Substitutions in a nanobody designed against a TfoX/Sxy family protein

The target was a TfoX/Sxy family protein from Xanthomonadales: MTQGRASKTNLASEYVAYIADQLSAHREVQVKRFFGGVALLANNIQFAIIMKDTLYFCVHPDNRQHYLDRGMGPFTYQTAKGTVSVQRYYEVPADILEDSEILASWMDIAMVDARQ

The starting nanobody, numbered sequentially along its chain, was: DVQLVESGGGLVQPGGSLRLSCAASGRDVEEYVMGWFRQAPGKEREFVVAINWEGSQLDAVSLEGRFTISRDNAKNTVYLQINSLRPEDTAVYYCASQDPNSLRDVSPPSNWDYWGQGTLVTVSS

Modelled complex:
């Protein structure tokens, strides 16, 4: 539910700024347009995307279970032929965003996974 | 097997326009990330523009919006519209596709799975 449309504030833009600020406490983060959302890069590595106000990190299969154990799933989208699941990106749990040390650890793992 | 075939290149005058085509087989253009790159003589291949499954476009900022991608799903073809042509636009133009399951950064050519053989655009100086 969008709120404040007349206030000139785009909720996706505010969410992106919030996430970028949280991650930038750990490493310098670049925000770039990426189709209908944004990509987040550190050291020129695209380690994350934000789509429809949801943050996803790059996840190698070896690290996927950490996300699954917390009930998180991959980024998905719809096509004429059905739902596509993008196994490279998993949703970051909201409680991770609230803990700067854990967030930094998960971000570092995502940067390694993005290179693979 | 995936095959991408570009056409529509040629000699054009500065300030003109040109539309390139990329006919695809083995992949449905509506379900993949499709894109255009170019390579000027003596330079590395560089990203121009891409379109995703939702029709959302992403273009290289340095190209100032002069390049537009579109697609025709019935013909399984993507197009590159090049406007306000400049001599520095002289290059071989390549069509490419990226597996949506990877959804990687569009800028590096190494992140794209399949490539056409290219079509030459020459803008007279």
């Amino acid at each position: 539910m969008t709120q404040g449309r007349a206030s000139k504030t785009n909720l996706a833009s505010e969410y992106v700024a919030y996430i970028a600020d949280q991650l930038s406490a750990h490493r310098e983060v670049q925000v770039k347009r990426f189709f209908g959302g944004v990509a987040l890069l550190a050291n020129n590595i695209q380690f994350a995307i934000i789509m429809k106000d949801t943050l996803y990190f790059c996840v190698h299969p070896d690290n996927r279970q950490h996300y699954l154990d917390r009930g998180m799933g991959p980024f998905t989208y719809q096509t004429a032929k059905g739902t596509v699941s993008v196994q490279r990106y998993y949703e970051v749990p909201a409680d991770i965003l609230e803990d700067s040390e854990i967030l930094a650890s998960w971000m570092d793992i995502a940067m390694v996974d993005a290179r693979q | 097997d995936v095959q991408l075939v570009e056409s529509g290149g040629g000699l054009v005058q500065p300030g003109g326009s040109l539309r390139l085509s990329c006919a695809a087989s083995g992949r449905d253009v509506e379900e993949y990330v499709m894109g255009w790159f170019r390579q000027a003589p003596g330079k590395e291949r560089e990203f121009v523009v891409a379109i995703n499954w939702e029709g959302s476009q992403l273009d290289a900022v340095s190209l100032e919006g002069r390049f537009t991608i579109s697609r025709d799903n019935a013909k399984n073809t993507v197009y590159l519209q090049i406007n306000s042509l400049r001599p520095e636009d002289t290059a071989v133009y390549y069509c490419a596709s990226q597996d949506p399951n990877s959804l990687r950064d569009v800028s590096p050519p190494s992140n794209w799975d399949y490539w056409g053989q290219g079509t030459l655009v020459t803008v007279s100086s």

All structures and effects on binding described here were computational predictions rather than measurements.

The CDR1 substitution E30T left predicted affinity essentially unchanged, and the starting design remained the baseline. Binder E30 had only grazed target A80, and threonine found no consistent partner. Neighboring binder E31 also lost its contact with target T79, suggesting that this edge of the interface contributed little.

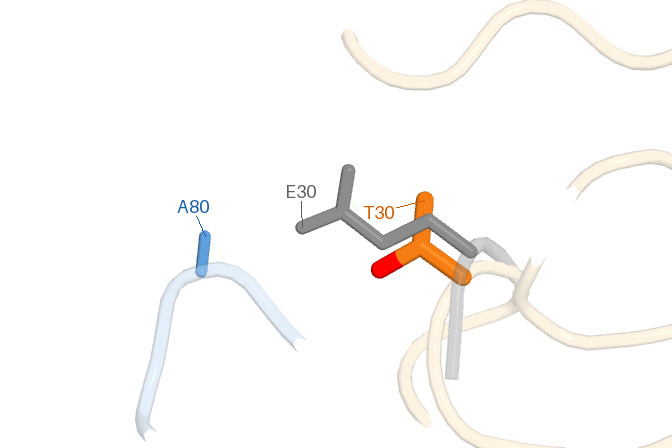
E30T near target A80, with the old side chain in gray, the new one in orange and the target in blue. Each close-up shows one of several predicted models, with close polar atoms joined by dashes; a bond that most other predictions lack is treated as absent in the text.

A50V/L58E, in CDR2, was computed to be unfavorable and was not kept. Valine lay against target F35, as alanine had. Glutamate formed a salt bridge with target R33 but gave up leucine's contact with target F34. Binder D59 lost its own bridge to R33, so the new acid may simply have displaced an existing partner. A hydrogen bond from binder S56 to the target G36 backbone also disappeared, as did packing of binder P100 against target Y77. Neither substitution was tested alone.

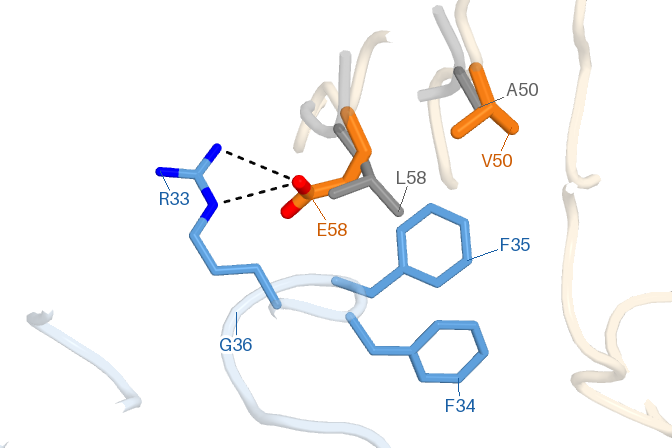
A50V/L58E with target R33, F34, F35 and G36.

L58N/L103W ranked higher and became the baseline. In CDR3, leucine had contacted target F34, F75, V86 and Y89. Tryptophan retained these, along with a main-chain hydrogen bond to Y89, and also reached target F35, I49 and M51. Its larger ring plausibly filled this hydrophobic pocket more completely. In CDR2, asparagine gave up packing against target R33 but stayed against F34 and F35 and hydrogen-bonded to the F35 backbone. Either substitution could have supplied the gain, which came despite lost contacts at binder E31 and S56.

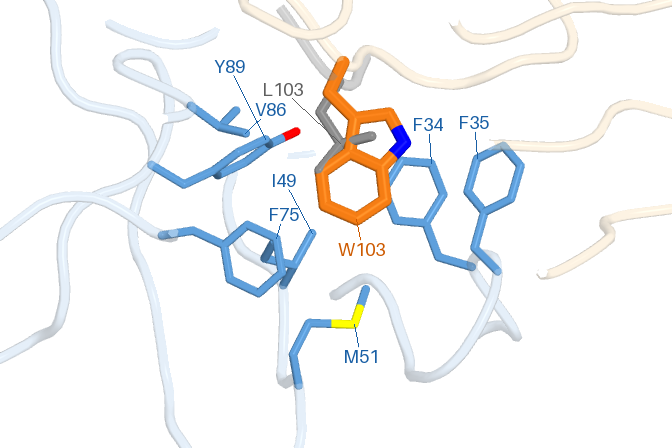
L103W among target F34, F35, I49, M51, F75, V86 and Y89.

S102R, in CDR3, came out level with this baseline in the prediction and was not adopted. The serine backbone had hydrogen-bonded to target R88, whereas arginine only brushed that residue. Binder R104 also lost a hydrogen bond to the target A114 backbone, so neither bond appeared essential.

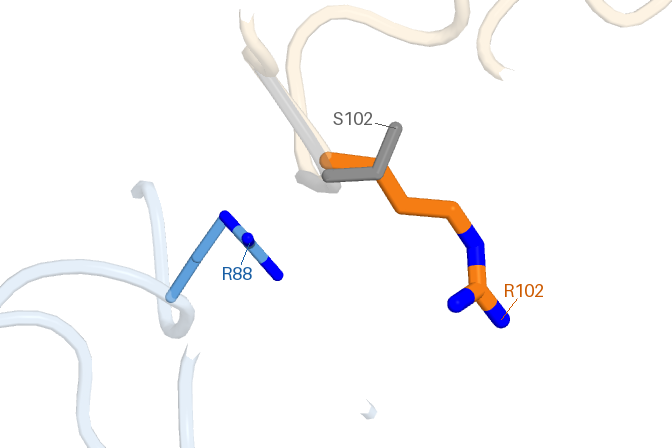
S102R beside target R88.

The variant S102R/V106T was computed to be neutral, leaving the baseline in place. Arginine again made only marginal contact with target R88, while threonine, similar in shape to valine, preserved the CDR3 contact with target F35. Hydrogen bonds from binder N58 and R104 to the backbones of target F35 and A114, respectively, were lost without evident cost.

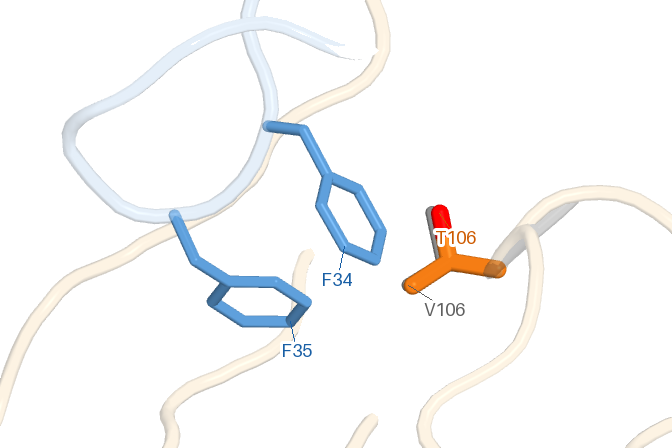
V106T with target F34 and F35.

With R104E in CDR3, predicted affinity fell sharply, and the variant was discarded. Arginine had rested against target R88 despite their like charges and hydrogen-bonded to the backbone of target A114 and Q116. Glutamate kept the R88 packing and made a salt bridge there, but lost those backbone bonds. Arginine's reach and ability to donate hydrogen bonds near the target's C terminus may have mattered more than the seemingly attractive charge pair.

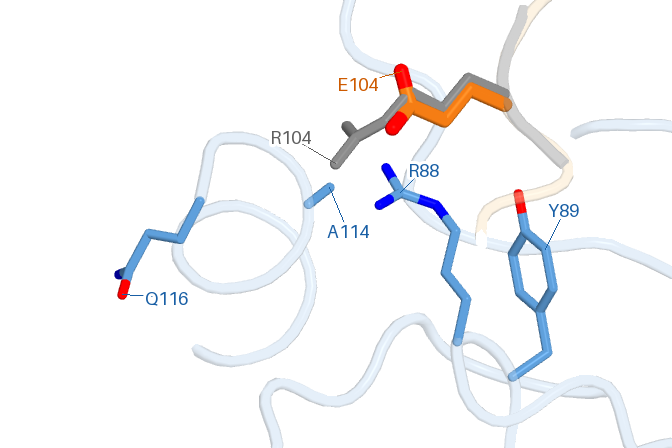
R104E with target R88, Y89, A114 and Q116.

The CDR2 pair I51M/N52Y ranked far lower and was dropped. In the baseline, binder N52 lay against target F35, which binder I51 scarcely reached. The variant could not be placed reliably on the target, so its contacts offered no explanation. A bulky tyrosine might have crowded F35, although an effect of the methionine could not be excluded.

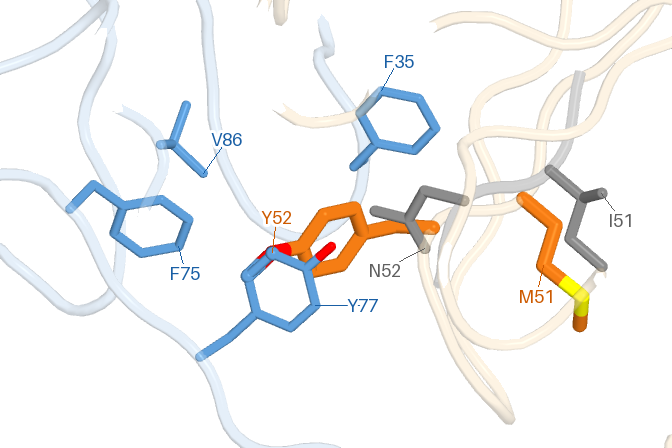
I51M/N52Y with target F35, F75, Y77 and V86.

Q57T, also in CDR2, was expected to enhance affinity and was carried forward. Glutamine had made only glancing contact with target F35, and threonine was similarly peripheral to target R33 and F35. The adjacent binder N58, however, gained a hydrogen bond to the target F34 backbone. The benefit may therefore have been indirect, with the β-branched threonine steadying the segment that presented N58.

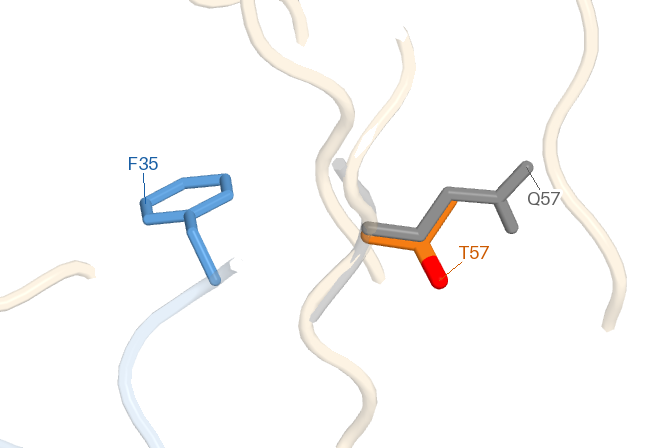
Q57T near target F35.

D28T/N101R came out ahead in the prediction and became the baseline. In CDR1, threonine gave up the aspartate's salt bridge to target K81 and made no stable contact. In CDR3, asparagine had skimmed target residues V84 through R88, whereas arginine formed a hydrogen bond between its own backbone and that of target Q87. Binder S102 lost its main-chain bond to target R88. Because the new bond did not involve the arginine side chain, a change in how the loop sat was a possible explanation, but the two substitutions were not separated.

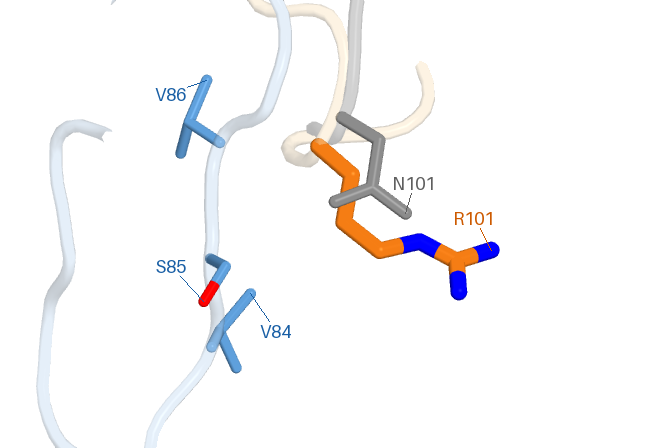
N101R alongside target V84, S85 and V86.

Predicted affinity fell with the CDR2 substitution W53V, so tryptophan was retained. It had packed against target Y77, while the smaller valine contacted target T79 instead. Binder P100 and W103 picked up interactions with Y77, but these apparently did not make up for the lost contact between binder W53 and that ring.

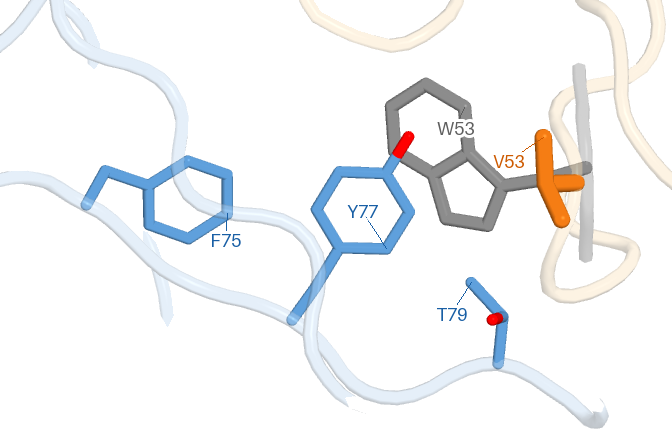
W53V with target F75, Y77 and T79.

W53V/S102Q ranked below the baseline and was set aside. Valine again traded target Y77 for T79, and glutamine, like serine in this baseline, only grazed target V86, R88 and Y89. Binder P100 and W103 gained hydrogen bonds to target Y77, though W103 lost contact with target I49. The result resembled W53V alone, with no sign that glutamine compensated.

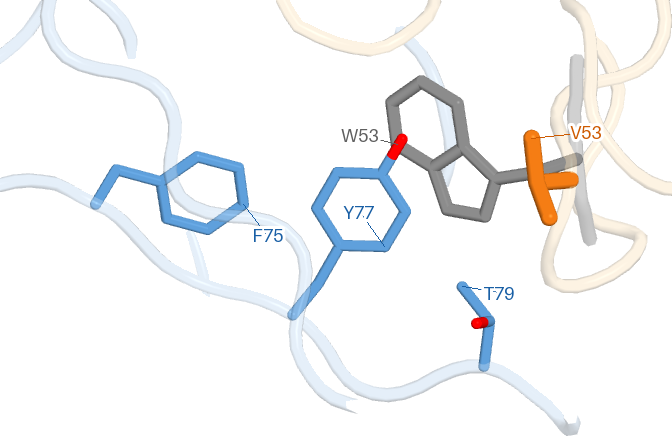
W53V in the W53V/S102Q variant, with target F75, Y77 and T79.

The CDR3 variant P100S/R101L was computed to be strongly unfavorable and was not kept. Proline had lightly touched target Y77 and V86, whereas serine had no persistent partner. Leucine lay against target V84 but lacked the backbone bond to target Q87. Further along the loop, binder W103 exchanged target F35 and I49 for Y77 and V86. Losing proline's rigidity, the backbone bond or both may have changed how the tryptophan sat in its pocket.

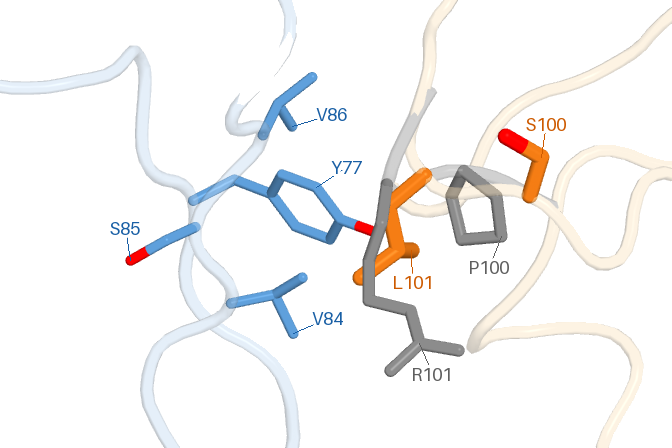
P100S/R101L with target Y77, V84, S85 and V86.

W103Y/D105T, in the same loop, was expected to reduce affinity greatly, and the baseline stood. Tyrosine lost tryptophan's contacts with target F35 and M51 while gaining Y77, V86 and Y89, and its main-chain hydrogen bond moved from target Y89 to Q46. Aspartate had packed against target Q46, whereas threonine hydrogen-bonded to it and contacted target F34. The nanobody shifted on the target, and binder R104 no longer rested against target R88. The new contacts thus seemed to reflect a poorer overall fit, which could not be assigned to either substitution.

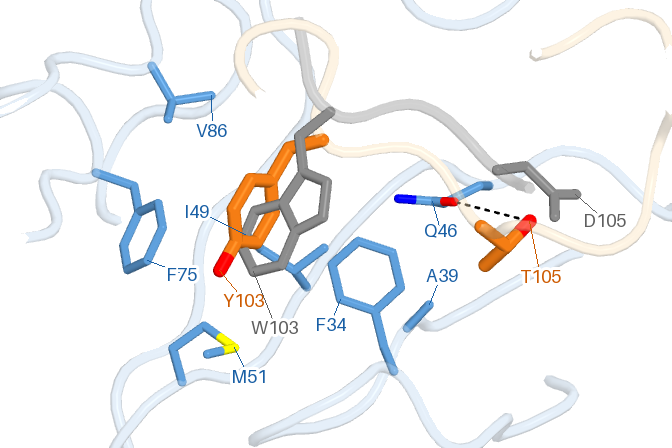
W103Y/D105T among target F34, Q46, I49, M51, F75 and V86.

W53L came out behind in the prediction and was not adopted. Like valine, leucine at this CDR2 position contacted target T79 in place of Y77, and new contacts to Y77 from binder E54, P100 and W103 did not offset the change. Aliphatic side chains of either size appeared to be poor replacements for the broad indole ring.

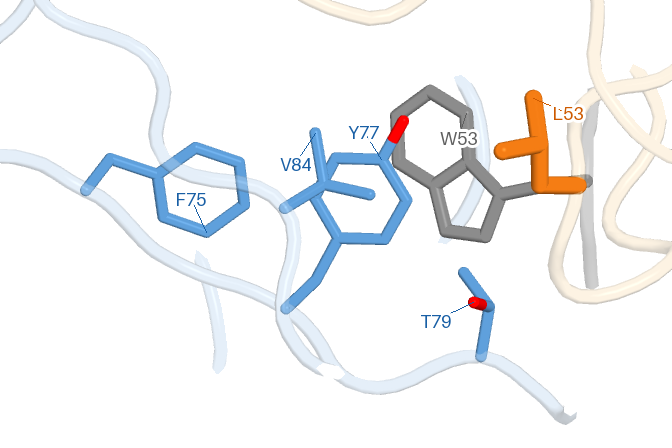
W53L with target F75, Y77, T79 and V84.

For N52S/D59A in CDR2, predicted affinity dropped steeply, and the baseline was kept. Serine still contacted target F35, as asparagine had, but alanine abolished the salt bridge to target R33 and put nothing in its place. That loss was the most visible candidate cause, although the smaller side chain at binder position 52 may also have contributed.

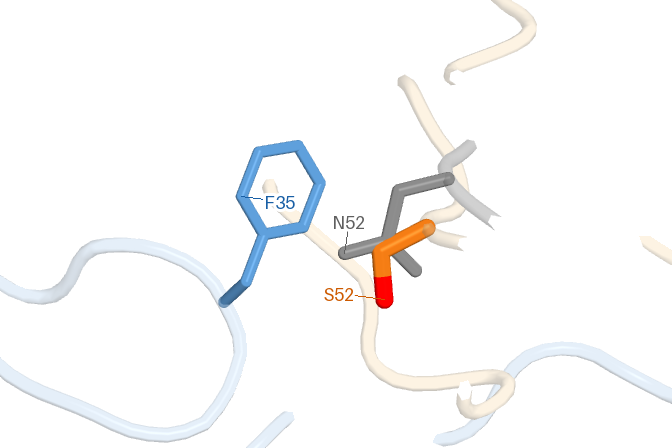
N52S beside target F35.

The best design carried D28T/Q57T/L58N/N101R/L103W. It ranked far above the starting nanobody, and its interface was predicted with confidence. Its sequence was: DVQLVESGGGLVQPGGSLRLSCAASGRTVEEYVMGWFRQAPGKEREFVVAINWEGSTNDAVSLEGRFTISRDNAKNTVYLQINSLRPEDTAVYYCASQDPRSWRDVSPPSNWDYWGQGTLVTVSS

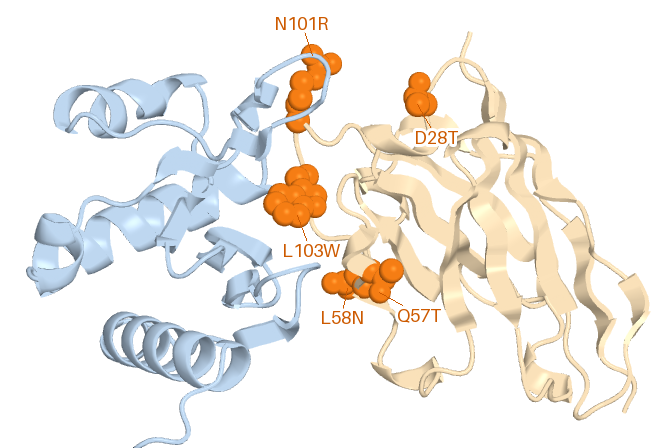
The final complex, with the target in pale blue, the binder in pale orange and side chains that differ from the start as orange spheres.

Overall, the predictions favored a binder that covered the target's aromatic residues. Tryptophan was preferred at binder position 103, where it spanned target F34, F35, I49, M51 and F75, and at position 53, against target Y77. Target F35 was surrounded by compact binder side chains, namely V33, A50, N52, S56, N58 and V106, with threonine tolerated at 106. Around this core, the favored binder had threonine at 57, asparagine at 58 bonded to the target backbone, aspartate at 59 paired with target R33, and arginine at 104 against target R88. Its CDR3 also kept P100, joined the backbone of R101 to that of target Q87, and placed D105 against target Q46.

The predictions argued against valine or leucine at binder position 53 and against glutamate at 104, despite the salt bridge it offered. They also disfavored A50V/L58E, I51M/N52Y, N52S/D59A, P100S/R101L and W103Y/D105T. The preferences at 53, 57 and 104 rested on single substitutions, whereas those at 52, 58, 59, 100, 101, 103 and 105 were inferred from pairs and were less certain.